User: The target is an XRE family transcriptional regulator: MKTLDSKASAILTAIRSIFGLSEAELADLFNVQRTSVIGWREHGIPQSRQASVERVHDLALALQREVISSRIPEIVRTSDAWLDDRTILQTIRNEGAEAVYAYLHRLFAYGG
The starting binder is a nanobody, numbered sequentially along its chain: EVQLVESGGGLVQAGGSLRLSCVASGIGANLNYSAWYRQPPGNERDWVAAIAGEDIDYADSVKGRFTVSRDNAKNTLYLQMNSLEPEDTATYYCWDILLEIWGQGTLVTVSS

Backbone model:
Amino acid sequence: MKTLDSKASAILTAIRSIFGLSEAELADLFNVQRTSVIGWREHGIPQSRQASVERVHDLALALQREVISSRIPEIVRTSDAWLDDRTILQTIRNEGAEAVYAYLHRLFAYGG
Amino acid sequence: EVQLVESGGGLVQAGGSLRLSCVASGIGANLNYSAWYRQPPGNERDWVAAIAGEDIDYADSVKGRFTVSRDNAKNTLYLQMNSLEPEDTATYYCWDILLEIWGQGTLVTVSS
Repeated sequence: MKTLDSKASAILTAIRSIFGLSEAELADLFNVQRTSVIGWREHGIPQSRQASVERVHDLALALQREVISSRIPEIVRTSDAWLDDRTILQTIRNEGAEAVYAYLHRLFAYGG
Repeated sequence: EVQLVESGGGLVQAGGSLRLSCVASGIGANLNYSAWYRQPPGNERDWVAAIAGEDIDYADSVKGRFTVSRDNAKNTLYLQMNSLEPEDTATYYCWDILLEIWGQGTLVTVSS
């Protein structure tokens, strides 16, 4: 039985669950391999990754407040011209979570 | 300060074998959570293999030919490369999953 870092495991599982990701897709979102995510769950999020993981988690929670949870996996995988024909997941991967917030404000304009 | 130093690269004929080493020094290095990457000439760095505790994984292109192992007493990660092909020509890098640090690399050239 593997020992887990409870904080790292919880935050990574929340991101994965909210976006509807496989472990491989979660790793890809952060430009790492599945084995890196295994290491992070067991030993904690690297210091260099702390801010980016927290911001992606905050973004996932923001989506949960705005839409029905079953729709989130599709929403984050739908390309849009406003995102230069990229998906939310691709934008996070290439530019970070901050690049997505203006798009979310456009979509959900404080109440939908 | 943590450092990773790769060695064992060189020129080898197709079909040959080579063993790369990565020696870790400094407090905090944990080669039980580490990876090998390679950068072919003129290309981006590609993942090759990784260890995360008891989990070992390989890129499809090297499965069955490459083996990762470690010697914790020597703080050393190994990559045994068999049945080498010209497309295996690259600079090989060691990477610490938990600290996210790179070694300097060791050049492997496979001639036909």
All structures and binding effects here come from computation, and none is a laboratory measurement.

The first round is E100→I, in the binder's CDR3. What does it do?

Reply: The glutamate lies against the target's P46 and R49, hydrogen-bonds to S48 and forms a salt bridge with R49. With isoleucine, predicted affinity falls sharply. No reliable binding mode emerges, probably because a hydrocarbon side chain can neither accept the hydrogen bond nor pair with arginine. The starting design remains the template, the best so far, on which each round builds.

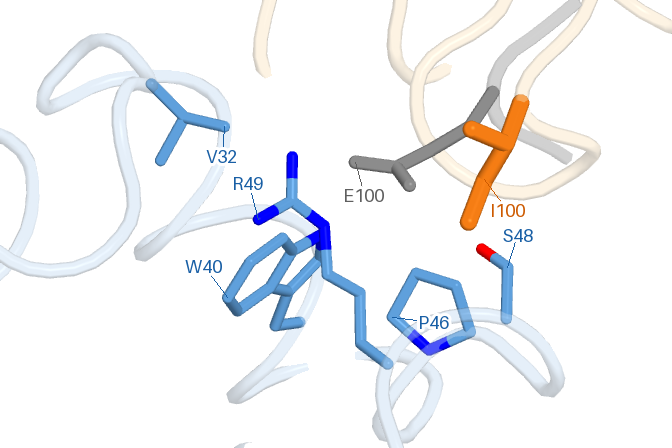
E100→I overlaid on the template's pose near target P46, S48 and R49, with the old side chain gray, the new one orange and target residues blue. Only one of the repeated predictions is pictured each time, with dashes for its possible hydrogen bonds; a bond that most other predictions lack is treated as absent in the text.

User: What about A52→F in CDR2 together with I97→N in CDR3?

Reply: A52 rests against the target's T35 and I38, and I97 against T35 and S36. The predicted effect is strongly negative, and the binder has no clear placement. Phenylalanine may crowd the target helix, or asparagine may be too polar for its spot, but the pair doesn't separate these possibilities.

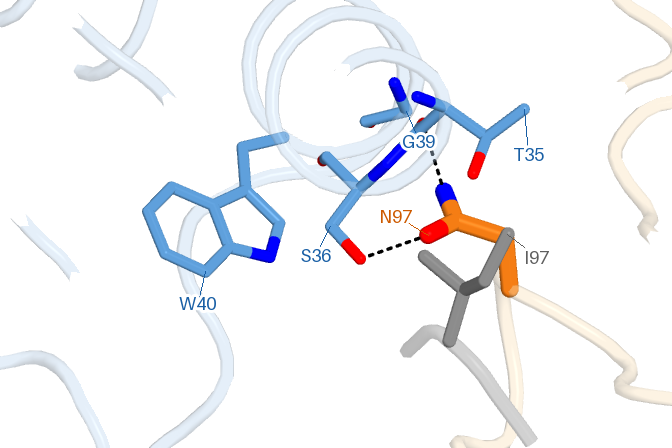
I97→N beside target T35, S36, G39 and W40.

User: And A50→G, in CDR2?

Reply: The alanine touches the target's T35. Predicted affinity rises with glycine, which only grazes that threonine. No added contact explains the gain, though removing the methyl group may let the helix settle more comfortably against the binder. The template now carries G50.

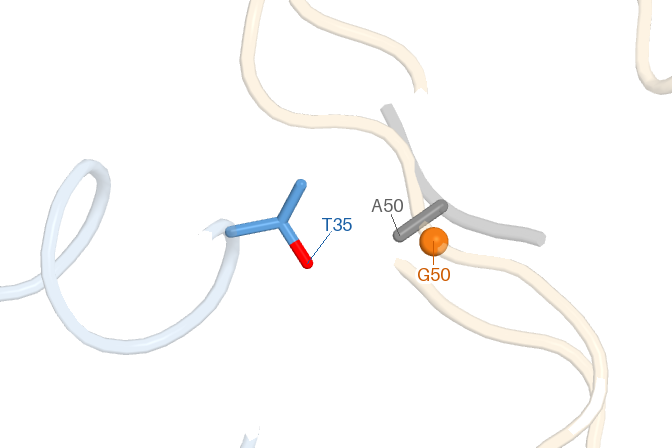
A50→G next to target T35.

User: How does Y33→H, in CDR1, fare?

Reply: The tyrosine covers the target's G39 and H43 and hydrogen-bonds to E42 and H43. This substitution is expected to hurt. Histidine keeps the packing and the bond to E42 but loses the bond to H43, suggesting that its shorter reach cannot reproduce what the tyrosine hydroxyl does.

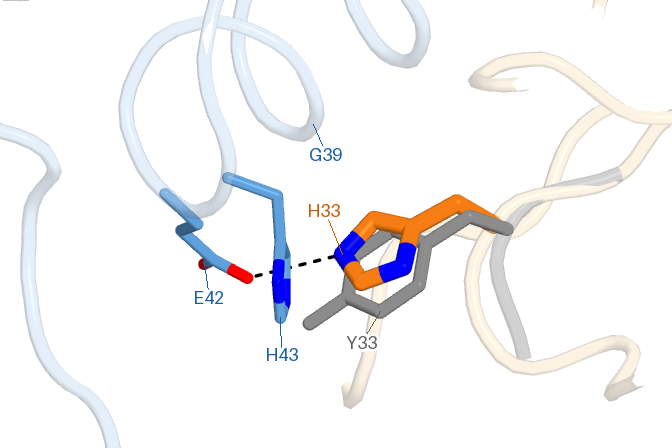
Y33→H among target G39, E42 and H43.

User: Suppose Y33→S is combined with W95→S.

Reply: Y33 is again the ring over the target's G39 and H43, while W95, in CDR3, just brushes S36. Predicted affinity is far lower, with no dependable model of the complex. Replacing large aromatic rings with serines probably strips away much of the binding surface, although each substitution's share is unknown.

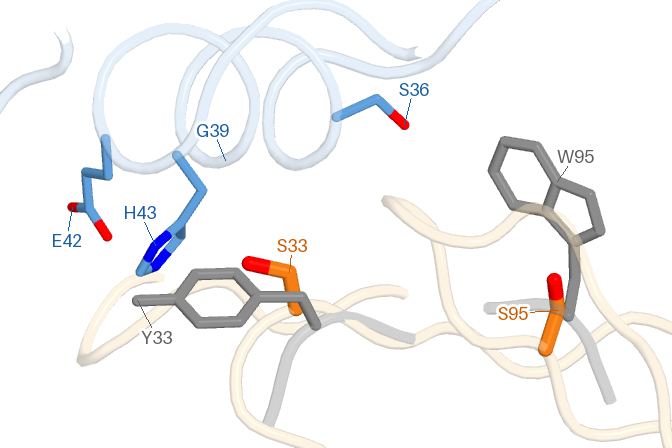
Y33→S and W95→S with target S36, G39, E42 and H43.

User: What happens with E100→S?

Reply: This replaces the glutamate that engages the target's S48 and R49. Predicted affinity decreases steeply, and the binder's position becomes uncertain. Serine can form hydrogen bonds, but it is short and neutral, so polarity alone appears insufficient here.

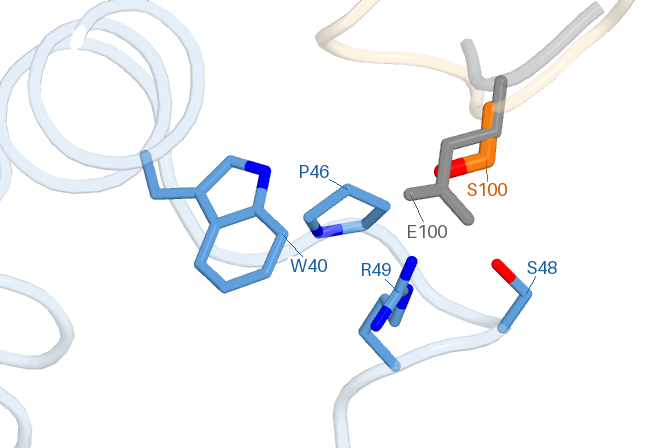
E100→S near target W40, P46, S48 and R49.

User: And Y33→M?

Reply: The tyrosine provides both packing and hydrogen bonds, the latter to the target's E42 and H43. Methionine is expected to hurt a great deal. It still lies against G39 and H43, but the hydrogen bonds vanish. Hydrophobic bulk seems a poor replacement for a flat ring with a polar tip.

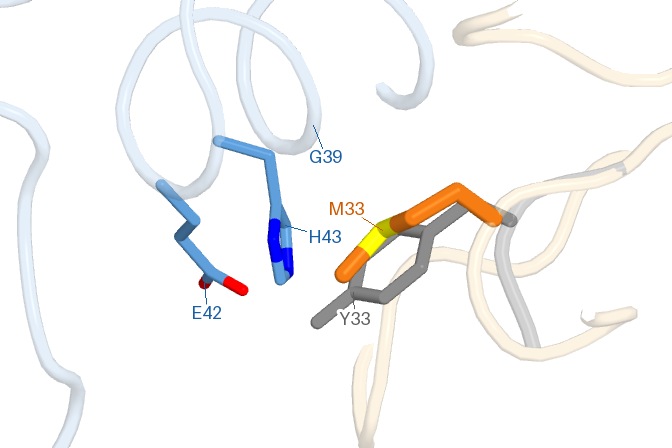
Y33→M facing target G39, E42 and H43.

User: Next is I51→E with E100→L.

Reply: I51, in CDR2, has only glancing contact with the target's T35, while E100 holds S48 and R49. Together they have a large negative predicted effect and leave no trustworthy binding mode. Losing the acid at 100 could be enough, given the earlier rounds there, so this says little about position 51.

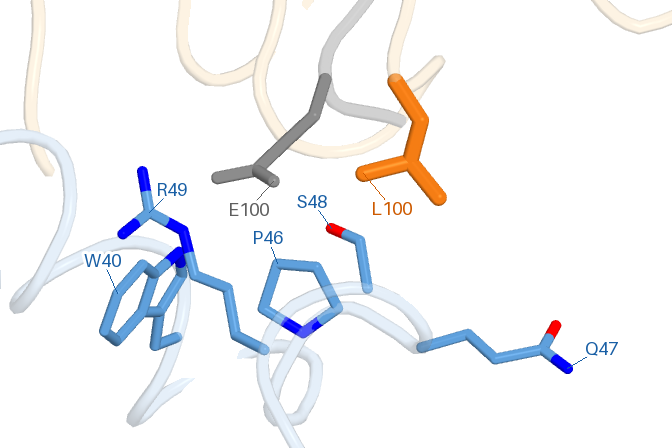
E100→L overlaid on the template's pose near target P46, S48 and R49.

User: What does I97→V do?

Reply: The isoleucine spans the target's T35 and S36. With valine, predicted affinity is lower. One carbon shorter, it keeps S36 but no longer reaches T35, and probably fills the space along the helix less completely.

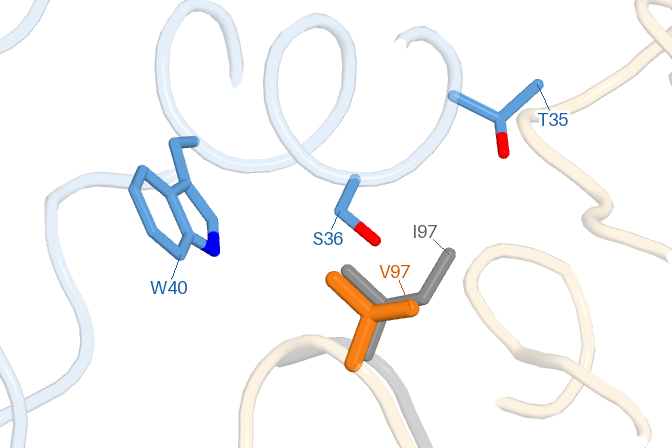
I97→V beside target T35, S36 and W40.

User: How about I56→R and L98→I?

Reply: I56, in CDR2, has no consistent contact with the target, and L98, in CDR3, sits against its G39 and H43. Predicted affinity falls. The backbone of R56 gains a hydrogen bond to the target's R34, and I98 keeps the leucine's partners. However, the binder's Y33 loses its bond to H43, and E100 no longer packs against R49. A small shift across the interface may be responsible, but it can't be assigned to either substitution.

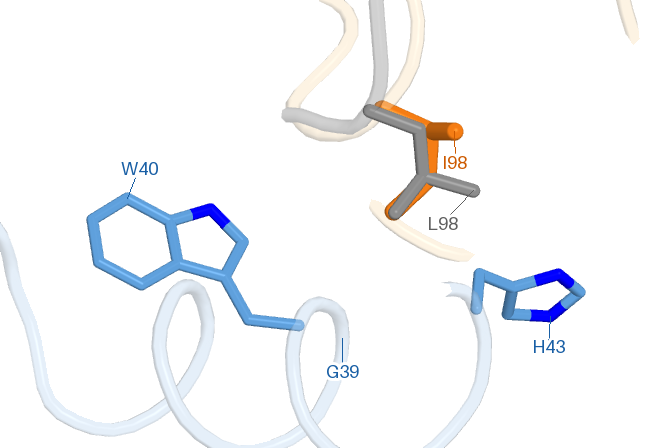
L98→I against target G39, W40 and H43.

User: And I56→R paired with D55→K?

Reply: D55, in CDR2, forms a salt bridge with the target's K2 and touches I38, whereas I56 has no regular partner. The predicted effect is negative. K55 keeps I38 but loses the salt bridge, and R56 makes no lasting contact. Extra positive charge near the target's K2 and R34 is a plausible cause, though neither substitution is tested alone.

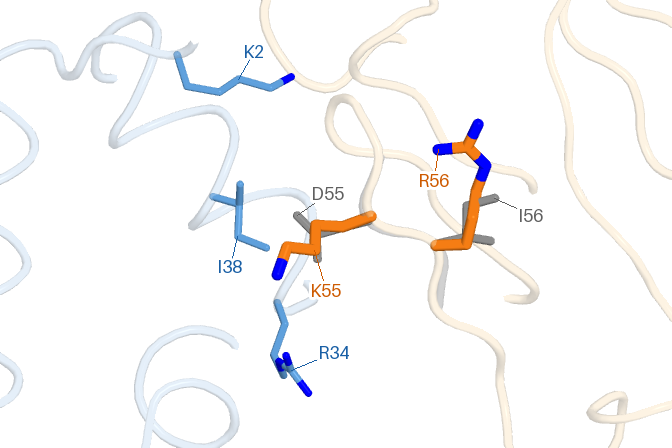
D55→K and I56→R with target K2, R34 and I38.

User: What comes of I97→W?

Reply: The isoleucine fits against the target's T35 and S36. Predicted affinity decreases greatly with tryptophan, and no convincing complex forms. The indole is probably too bulky. Since valine also does worse, this site seems to need a close match in size.

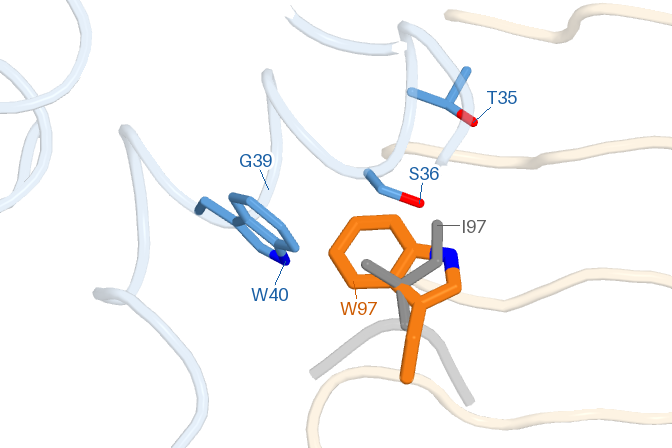
I97→W near target T35, S36, G39 and W40.

User: What about D57→E together with E100→D?

Reply: In the template, D57 in CDR2 forms a salt bridge with the target's R34 and touches T35. E100 contacts P46, S48 and R49. Predicted affinity increases. Both acids keep their partners, while the binder's W95 now rests against V32 and S36. Its I97 gives up T35 but gains a backbone hydrogen bond to the target's W40.

Lengthening one acid and shortening the other may reseat the binder with CDR3 closer to the target, though neither can be credited separately. E57 and D100 join G50 in the template.

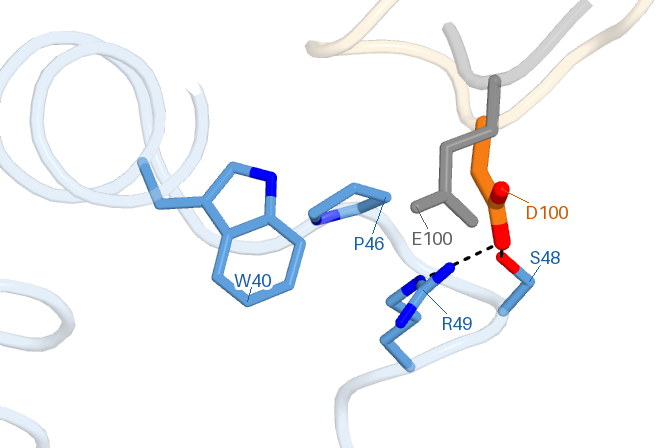
E100→D among target W40, P46, S48 and R49.

User: How does G50→T turn out?

Reply: The glycine makes only faint contact with the target's T35. Threonine is expected to hurt badly. It presses against T35, and the binder's A52 loses contact with I38. The branched side chain may prop the surfaces apart, which fits the predicted order of glycine, then alanine, then threonine.

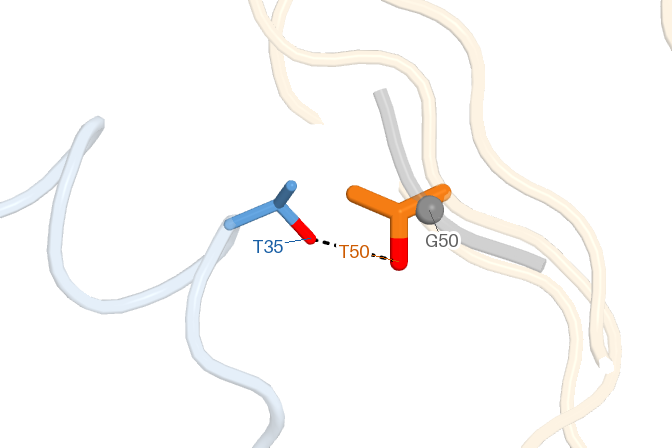
G50→T next to target T35.

User: And D100→G?

Reply: The aspartate lies against the target's P46, hydrogen-bonds to S48 and pairs with R49. Without it, predicted affinity is much lower and the binder finds no well-defined position. Glycine has no side chain to make these interactions, which again points to the carboxylate as an anchor.

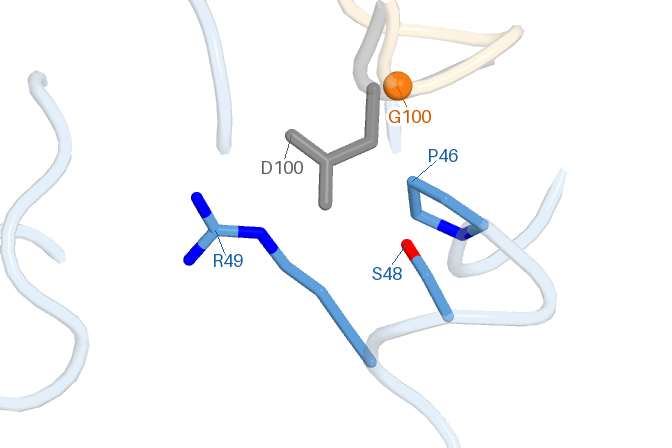
D100→G overlaid on the template's pose near target P46, S48 and R49.

User: What is predicted for Y33→D?

Reply: In this template, the tyrosine lies across the target's G39, E42 and H43 and hydrogen-bonds to E42 and H43. The predicted effect is heavily negative, with no credible arrangement of the two proteins. Aspartate lacks the ring and its reach, and its charge is likely to repel E42.

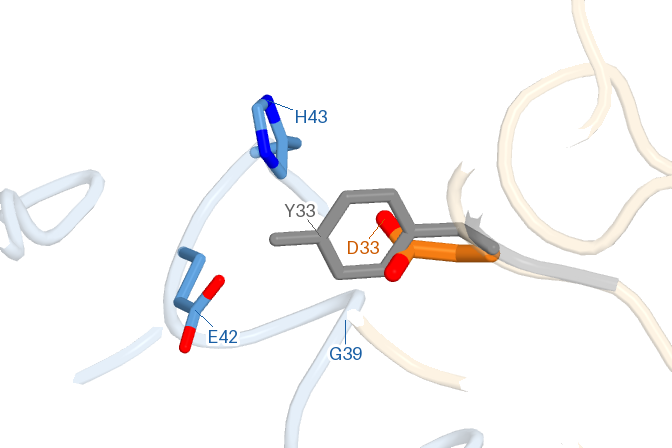
Y33→D overlaid on the template's pose by target G39, E42 and H43.

User: How about E57→T?

Reply: The glutamate pairs with the target's R34 and leans on T35. Here predicted affinity falls. Threonine loses the salt bridge and only skims T35. The acid therefore seems useful, although removing it costs less than removing the one at 100.

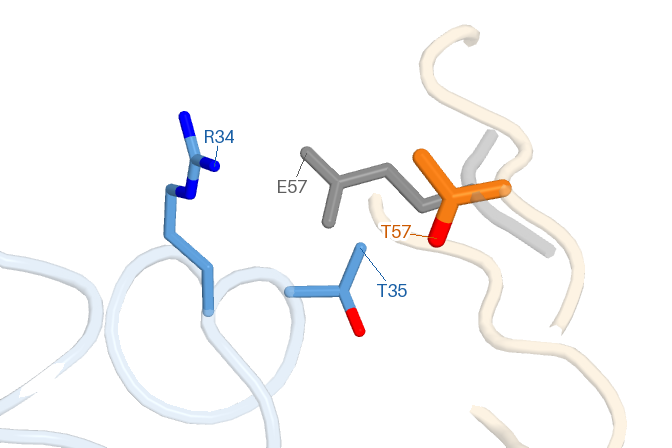
E57→T beside target R34 and T35.

User: And Y33→G with E57→N?

Reply: Y33 engages the target's G39, E42 and H43, and E57 engages R34 and T35. The combination is expected to hurt severely, and it yields no reliable binding mode. It removes both the ring and the charge opposite R34. Earlier rounds suggest that each loss contributes, but this one cannot apportion them.

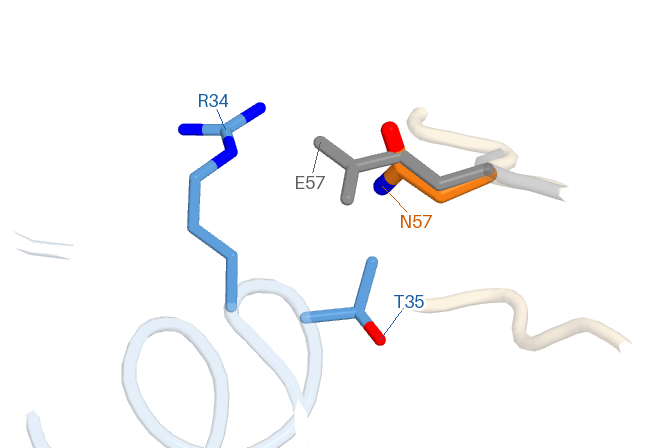
E57→N overlaid on the template's pose near target R34 and T35.

User: Which design is best overall?

Reply: It is the template carrying A50→G, D57→E and E100→D. Its predicted affinity is far higher than that of the starting design, and its interface is modelled with confidence.

Its sequence is: EVQLVESGGGLVQAGGSLRLSCVASGIGANLNYSAWYRQPPGNERDWVAGIAGEDIEYADSVKGRFTVSRDNAKNTLYLQMNSLEPEDTATYYCWDILLDIWGQGTLVTVSS

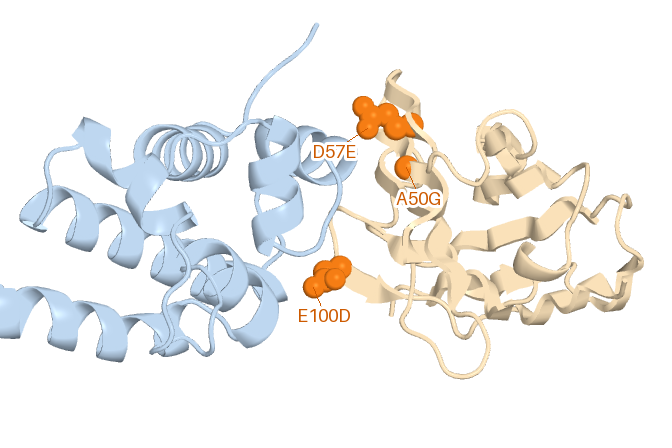
The whole final complex, with the target pale blue, the binder pale orange and the side chains that differ from the start as orange spheres.

User: So what does this target want from a binder?

Reply: The predictions favor a close fit along the target helix running from R34 to H43, held by an acid on either side. Binder position 100 needs a carboxylate for the target's S48 and R49, and position 57 benefits from one for R34. The preferred pairing is E57 with D100. Position 33 favors tyrosine, whose ring covers the target's G39 while it hydrogen-bonds to E42 and H43.

Size appears to matter elsewhere: glycine at binder position 50 leaves room for the target's T35, and isoleucine at 97 suits the surface around S36. Binder residues W47, A52, D55, W95 and L98 complete the modelled interface, but none is varied alone, so their requirements are less certain.

The predictions argue against neutral residues at 57 or 100, replacing Y33, adding bulk at 50, and shrinking or greatly enlarging 97. More tentatively, they also disfavor positive charge at 55 and 56.